Biochemist: The target is an AsnC family transcriptional regulator from Paenibacillus, possibly just one domain of it, and the binder is a 93-residue minibinder.

Target sequence: MLDSIDNHILQRLAQNSRISYTDLAKEVGLSGVAVKERIDKLVNQGIIEQFSIVVNAEKLGKKISAYLELEVEPAHLNTIVEELKANEQVAVLYEMTGACLLHVHILVEDMDQMEQFMHESIYALTGILRVENQILLKRHKNQDGLNI

Starting binder: GDRILRIIRSAYEAAARLIRNPAARRAALRRWARTEPRLEAAIESGDAFTFEAEFVDEKNGVEVYLEVESDDDDDDDITYTVRTRMRRLPRRR

The two are predicted to dock like this:
Amino acid sequence: MLDSIDNHILQRLAQNSRISYTDLAKEVGLSGVAVKERIDKLVNQGIIEQFSIVVNAEKLGKKISAYLELEVEPAHLNTIVEELKANEQVAVLYEMTGACLLHVHILVEDMDQMEQFMHESIYALTGILRVENQILLKRHKNQDGLNI
Amino acid sequence: GDRILRIIRSAYEAAARLIRNPAARRAALRRWARTEPRLEAAIESGDAFTFEAEFVDEKNGVEVYLEVESDDDDDDDITYTVRTRMRRLPRRR
């Protein structure tokens, strides 16, 4: 059962997970050790599943972001999900209710890699009934001829 | 400034690659050769456009649809949407 201090800790960590235990302790009126013990408890209970980072994919050379919707045969759903989960280019995978639909977000370096991914990792799969992919591109008027 | 055209060309070529019928694929390539300069000019000018292509390979049971739209909704930005849809055709009854 979460109390108000636990909820405050979660909110602050969600905003900035690098907040010091000392600063967080001051906010809730506890010692740093007590805050650490509460955070450890939240992790052990699975309420905090992991600490991770959000990265700028474009600065890591992933210049193409594409969104996929896949309609798949029910008999192949689990196999397709496991193959996509293992693919490093797949950033997000959701299974949608009702129709064996998968929403997939991929990050790749360029359109050559996008084409290779679609051909080798999507179109080649058994059980794919329909694939839709979408790429959105924006040109800013104030670039004076420069594009992303 | 032709990154957008390269992306559209790559999407078109990927769609055409799904078509195994040689005559249908050749027709798709001829259509692209006629279309690319018009798209290039529209992209350079910033004029709004829509481009659609449909590829059907009934022998191999594949249907592919490509759509490109530009949205010039104000003076500051242009958004291009490149959408590809592939569907496997069901077996004949």

Where do they meet?

Structural biologist: Binder strand 3 pairs with the target's backbone from about L129 to K141. Binder helix 1 lies beside it, over target L137 and a helical surface bearing M111, E115 and Y123. These structures, and all the effects on binding, are computed estimates rather than measurements.

Biochemist: The first step is Y80F. Suppose I claim it is predicted to bind better than the starting design, our incumbent. Do you agree?

Structural biologist: I disagree; predicted binding is worse, so Y80 stays. In strand 3, it makes a backbone hydrogen bond with target L137 and rests against R139. The variant cannot be placed reliably on the target. Only a hydroxyl is removed, so that group presumably matters, though the starting contacts don't show why.

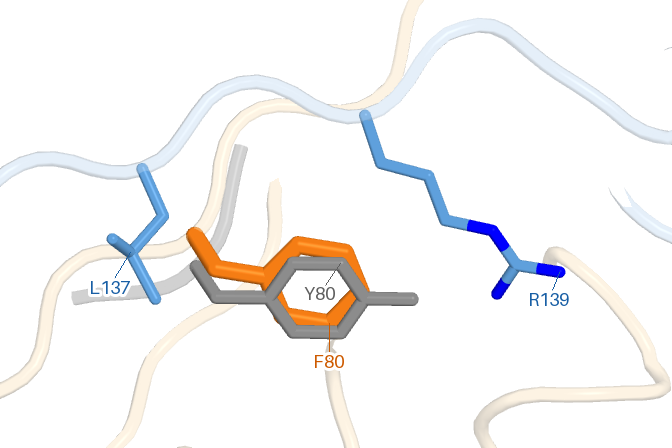
Y80F beside target L137 and R139, with the old side chain gray, the new one orange and target residues blue. Dashes in these pictures mark polar contacts in a single prediction; the discussion ignores those that don't recur across predictions.

Biochemist: Is complex formation predicted to be favoured or disfavoured by R3F?

Structural biologist: Favoured, and this becomes the incumbent. In helix 1, R3 only grazes target K63, while F3 has no consistent partner. Binder R85 also loses its salt bridge to target E132. Removing a positive charge near a lysine might help, but the contacts don't explain the gain.

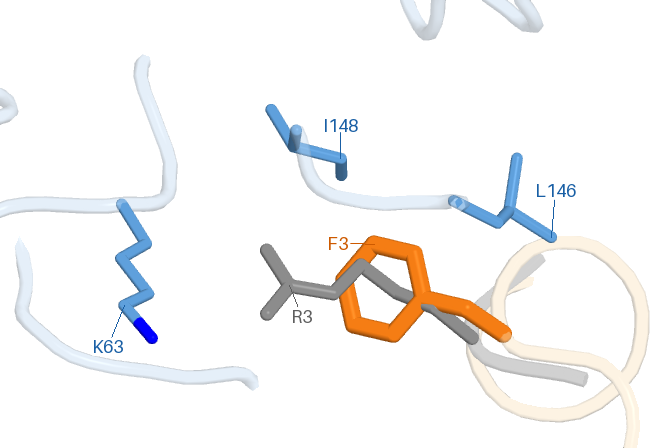
R3F with target K63, L146 and I148.

Biochemist: Is A11W a good idea or a bad one for binding?

Structural biologist: A bad one; predicted binding drops sharply. A11, in helix 1, just brushes target M111, and with tryptophan no dependable complex emerges. I infer that the space beside the alanine cannot take a broad, rigid ring system.

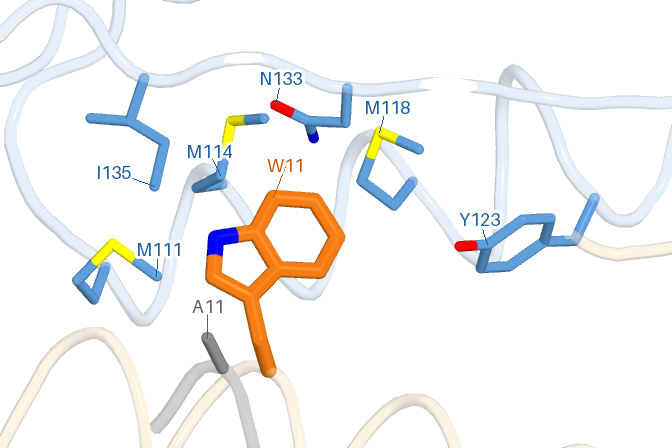
A11W amid target M111, M114, M118, Y123, N133 and I135.

Biochemist: Does I4E together with A14I leave predicted binding unchanged?

Structural biologist: No, it goes up, and both are kept. E4 leans on target L137 as the isoleucine does. Further along helix 1, A14 contacts only target E115, whereas I14 also reaches M114 and makes a backbone hydrogen bond to H119. Binder R17 gains contact with target H119, and binder Y80 with L137, though binder D75 and R83 lose their links to target K141 and E132. Fuller hydrophobic packing at position 14 is a plausible cause, but neither substitution is tested alone.

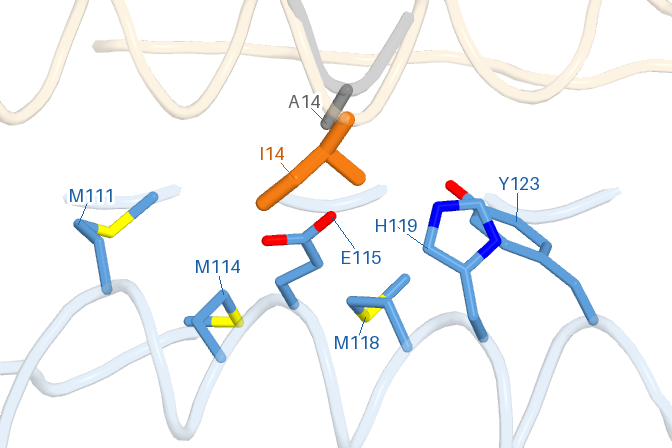
A14I with target M111, M114, E115, M118, H119 and Y123.

Biochemist: In your view, does I43N push the computed affinity up or down?

Structural biologist: Down, so I43 stays. This helix 2 residue hydrogen-bonds through its backbone to target R139, while N43 makes no lasting contact. Helix 1 is affected too: E4, I7 and L18 lose contacts with target L137, M111 and H119, respectively, and binder E13 comes close to the like-charged target E115. The isoleucine may help hold the binder in the shape that fits.

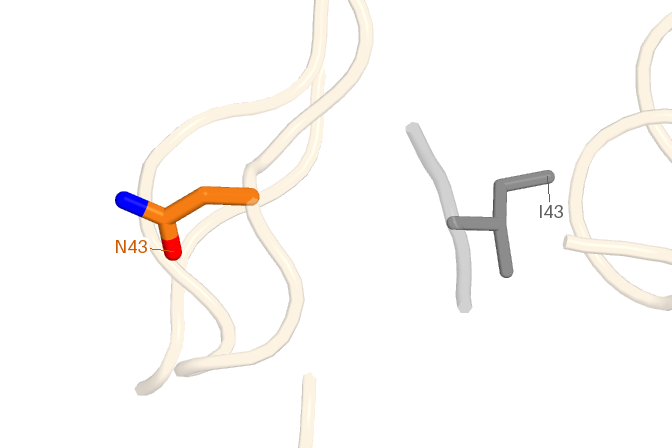
I43N, with the old binder laid onto the new pose and no target residue near enough to draw.

Biochemist: My claim is that I7V is predicted to bind better than the incumbent. Agree or disagree?

Structural biologist: Agree, and it is carried forward. I7, in helix 1, sits against target I64, M111, I135 and L137, an entirely hydrophobic patch. Valine keeps these contacts except I64, which binder F3 now picks up. The slightly smaller side chain may let the helix settle more comfortably.

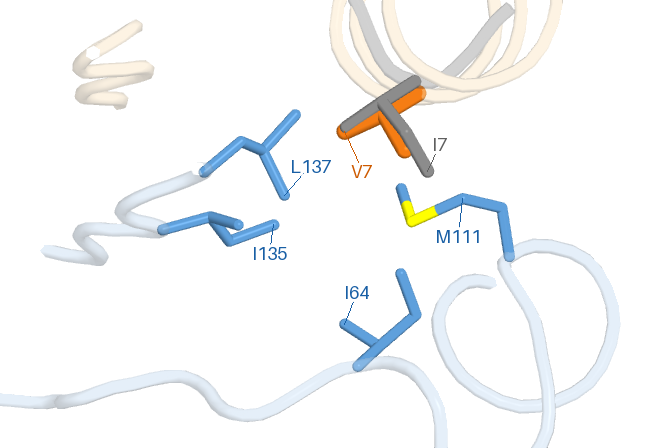
I7V among target I64, M111, I135 and L137.

Biochemist: Do R6F and I14T together favour or disfavour the modelled complex?

Structural biologist: They disfavour it, and neither is kept. In helix 1, F6 makes firm contact with target M111, which R6 hardly reaches. T14 retains target E115 and the backbone bond to H119, but loses isoleucine's packing against M114 and H119. A smaller, more polar side chain probably covers that surface less well, though R6F could share the blame.

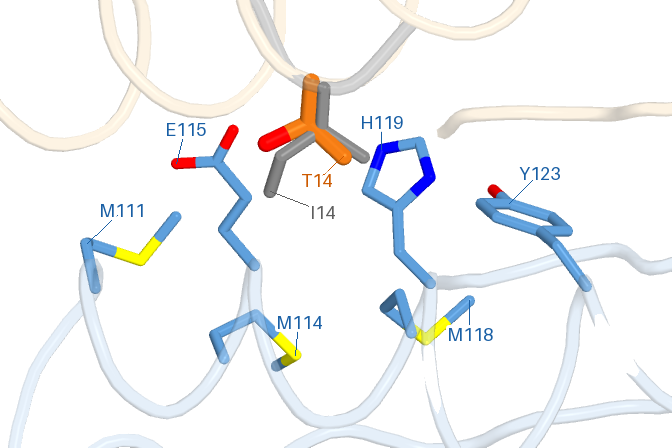
I14T with target M111, M114, E115, M118, H119 and Y123.

Biochemist: How about R83N: a good move or a bad one?

Structural biologist: Neither, really. Predicted binding holds about steady, and the incumbent stands. R83, in strand 3, lies against target Q134, and asparagine hydrogen-bonds to it instead. That looks like an even trade, with no need for the positive charge.

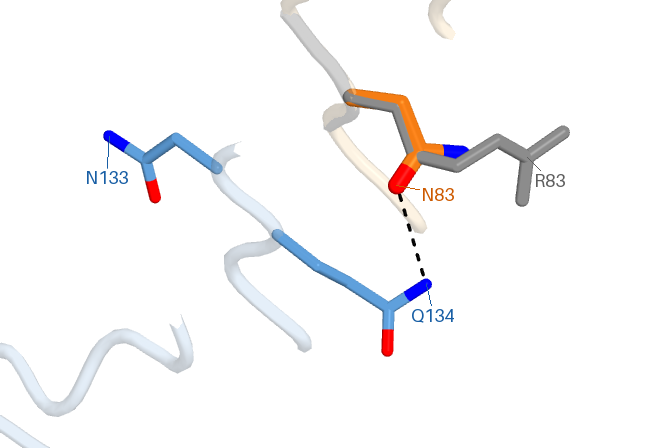
R83N beside target N133 and Q134.

Biochemist: Does T81V leave predicted binding as it is?

Structural biologist: Yes, more or less, so T81 remains. Both side chains rest against target Q134 and L136 from strand 3. They have nearly the same branched shape, which seems to count for more here than the hydroxyl.

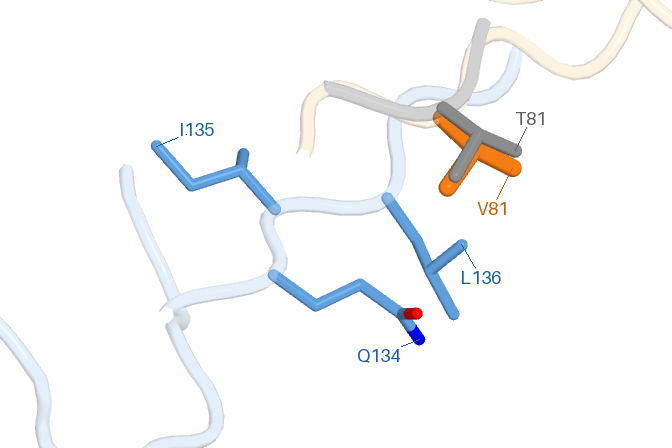
T81V beside target Q134, I135 and L136.

Biochemist: Which way do E4Q, R17E, L18F and Y80H together move the expected affinity?

Structural biologist: Far down, and all are discarded. In the incumbent, E4 contacts target L137 and R139, R17 forms a salt bridge with target E115, and L18 lies against target H119 and Y123. Binder Y80 contacts target L137 and R139, by now with a hydrogen bond to the arginine. The variant has no trustworthy pose. R17E would put an acid opposite an acid, and Y80H alters a position already shown to be sensitive, but the damage cannot be apportioned.

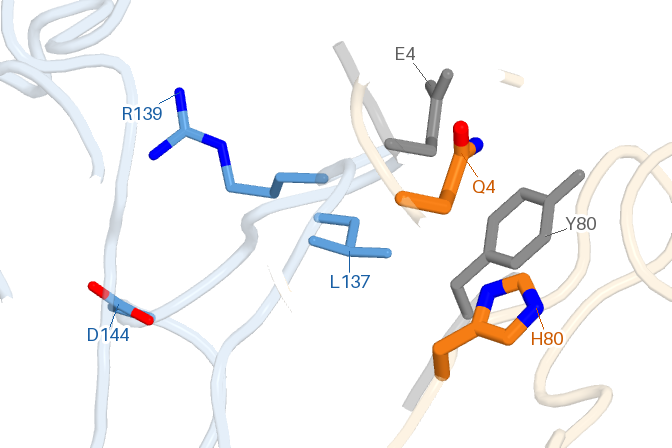
Y80H and E4Q with target L137, R139 and D144.

Biochemist: Say I claim that A11D with D72N beats the incumbent in predicted binding. Would you agree?

Structural biologist: No; it is far worse, and both are dropped. A11 sits at the fringe of target M111, and D72, in a binder loop, forms a salt bridge with target K141. The variant's position on the target is uncertain. Burying a carboxylate beside methionine would be costly, and asparagine lacks the charge for that bridge, so either could contribute.

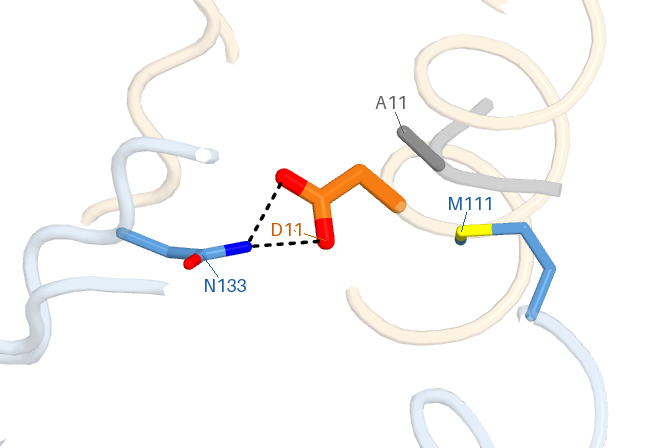
A11D near target M111 and N133.

Biochemist: Is the predicted complex favoured or disfavoured by L18Q, G46A, D74G and R87D combined?

Structural biologist: Strongly disfavoured, so none is kept. Q18 holds on to target Y123 but loses H119. Binder I14 and Y80 also lose their hydrogen bonds to target H119 and R139. In the loops, A46 gives up glycine's faint touch on target L146, while G74 gains a backbone bond to target K141. D87, in strand 3, gains contact with target R130. Polar glutamine may suit the aromatic surface less well than leucine, but this step doesn't isolate it.

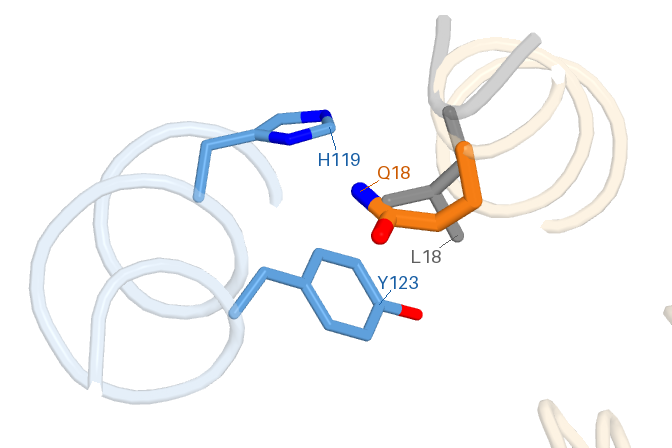
L18Q beside target H119 and Y123.

Biochemist: Are E4P, G46F, D72E and I78M together a good or a bad idea?

Structural biologist: Bad; predicted binding falls, and the incumbent stays. F46 gains contact with target R139, H140 and K141, and binder D73 and D77 form salt bridges to target K138. However, P4 only skims target L137 and R139, and E72 loses the bridge to K141. M78 keeps its backbone bond to target R139 but no longer lies against K141. Binder D76 loses its backbone bond to target K141, and Y80 its hold on R139. The new contacts apparently don't repay the disruption at this end of the strand.

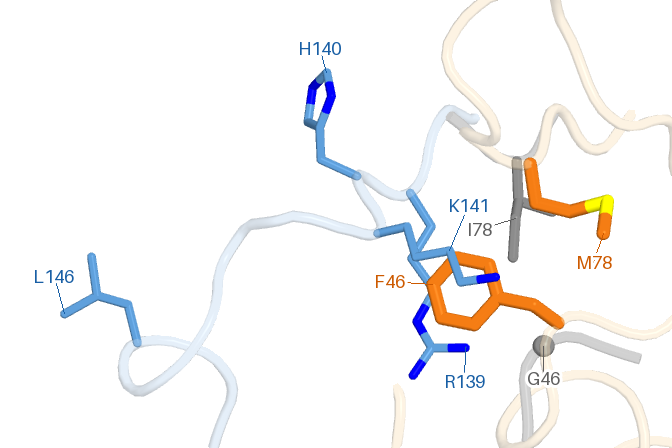
I78M and G46F with target R139, H140, K141 and L146.

Biochemist: Does L18F on its own leave computed binding unchanged?

Structural biologist: No, it goes down, so leucine stays. Like glutamine, phenylalanine keeps target Y123 and loses H119. Binder I14 and R17 also lose interactions with H119, with I14 picking up target M118 and Y123, and binder F3 loses target I64. The ring may be nudging helix 1 out of place. Hydrophobicity alone seems insufficient here; leucine's shape probably matters too.

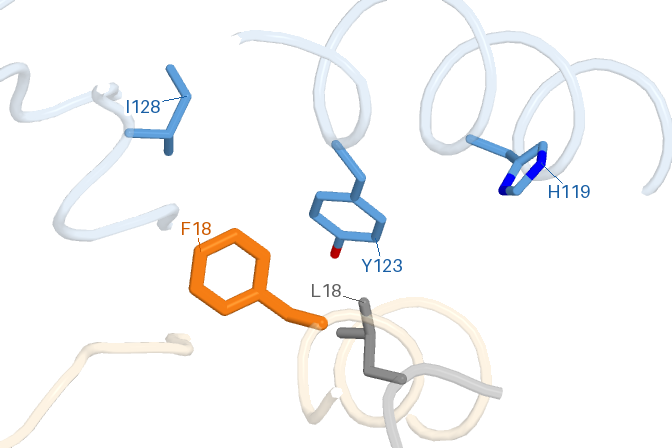
L18F with target H119, Y123 and I128.

Biochemist: What is your reading of S10G, A11M, V82I and R83N together: affinity up or down?

Structural biologist: Up, in the prediction, and all are carried forward. G10 largely gives up serine's contact with target M111, but M11 reaches M111, M114 and I135. Unlike tryptophan or aspartate, methionine is both flexible and nonpolar, which may let it fill this space. In strand 3, I82 keeps the backbone bond to target I135 and adds packing against I135 and L137, while N83 again hydrogen-bonds to target Q134. Binder V7 and I14 gain target I64 and M118, respectively. Since R83N alone makes little difference, I suspect the fuller hydrophobic core, without crediting any single substitution.

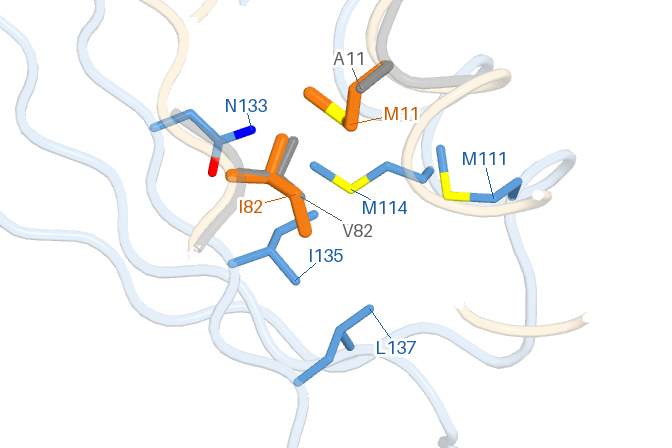
V82I and A11M with target M111, M114, N133, I135 and L137.

Biochemist: I claim that V7E is predicted to bind better than this incumbent. Agree or disagree?

Structural biologist: Disagree; it is far worse, and valine stays. V7 nestles among target I64, M111, I135 and L137, and with glutamate no credible complex is found. A patch that accepts isoleucine or valine presumably offers nothing to compensate a buried charge.

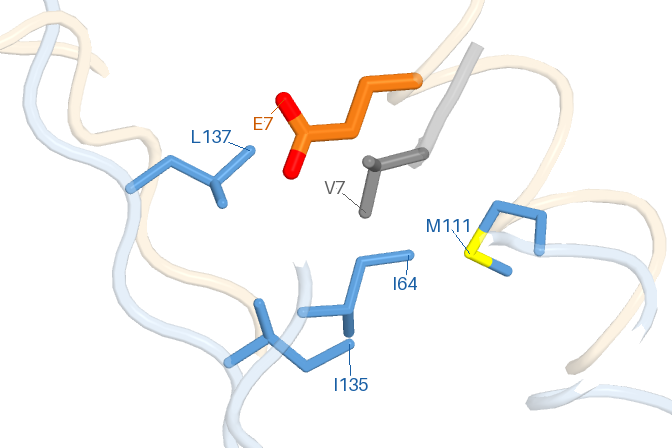
V7E, laid onto the earlier design's pose, with target I64, M111, I135 and L137.

Biochemist: Which design comes out best overall?

Structural biologist: The one carrying R3F, I4E, I7V, S10G, A11M, A14I, V82I and R83N. It is predicted to bind far better than the start, with a confidently modelled interface.

Final binder: GDFELRVIRGMYEIAARLIRNPAARRAALRRWARTEPRLEAAIESGDAFTFEAEFVDEKNGVEVYLEVESDDDDDDDITYTINTRMRRLPRRR

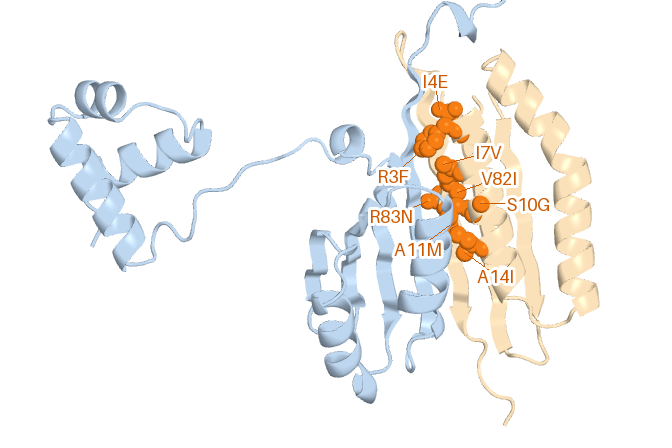
The whole final complex, with the target pale blue, the binder pale orange and side chains that differ from the start as orange spheres.

Biochemist: So what does this target want from a binder?

Structural biologist: The predictions favour a strand whose backbone pairs with the target from L129 to K141, beside a helix that covers the hydrophobic surface of target I64, M111, M114, M118, I135 and L137. On the binder, that means phenylalanine at 3, a small branched nonpolar residue at 7, flexible methionine at 11 and isoleucines at 14 and 82, though the evidence for those last three comes from combined substitutions. L18 suits target H119 and Y123, and Y80 and I43 are worth keeping near target R139. At the edges, the best design retains R17 opposite target E115 and D72 opposite target K141. Binder positions 81 and 83 tolerate the alternatives tried.

The predictions argue against an acid at 7 and probably at 11, bulky rings at 11 or 18, asparagine at 43, and removing the hydroxyl of Y80. They also give no reason to chase new peripheral contacts at the cost of the strand pairing or the helix's fit.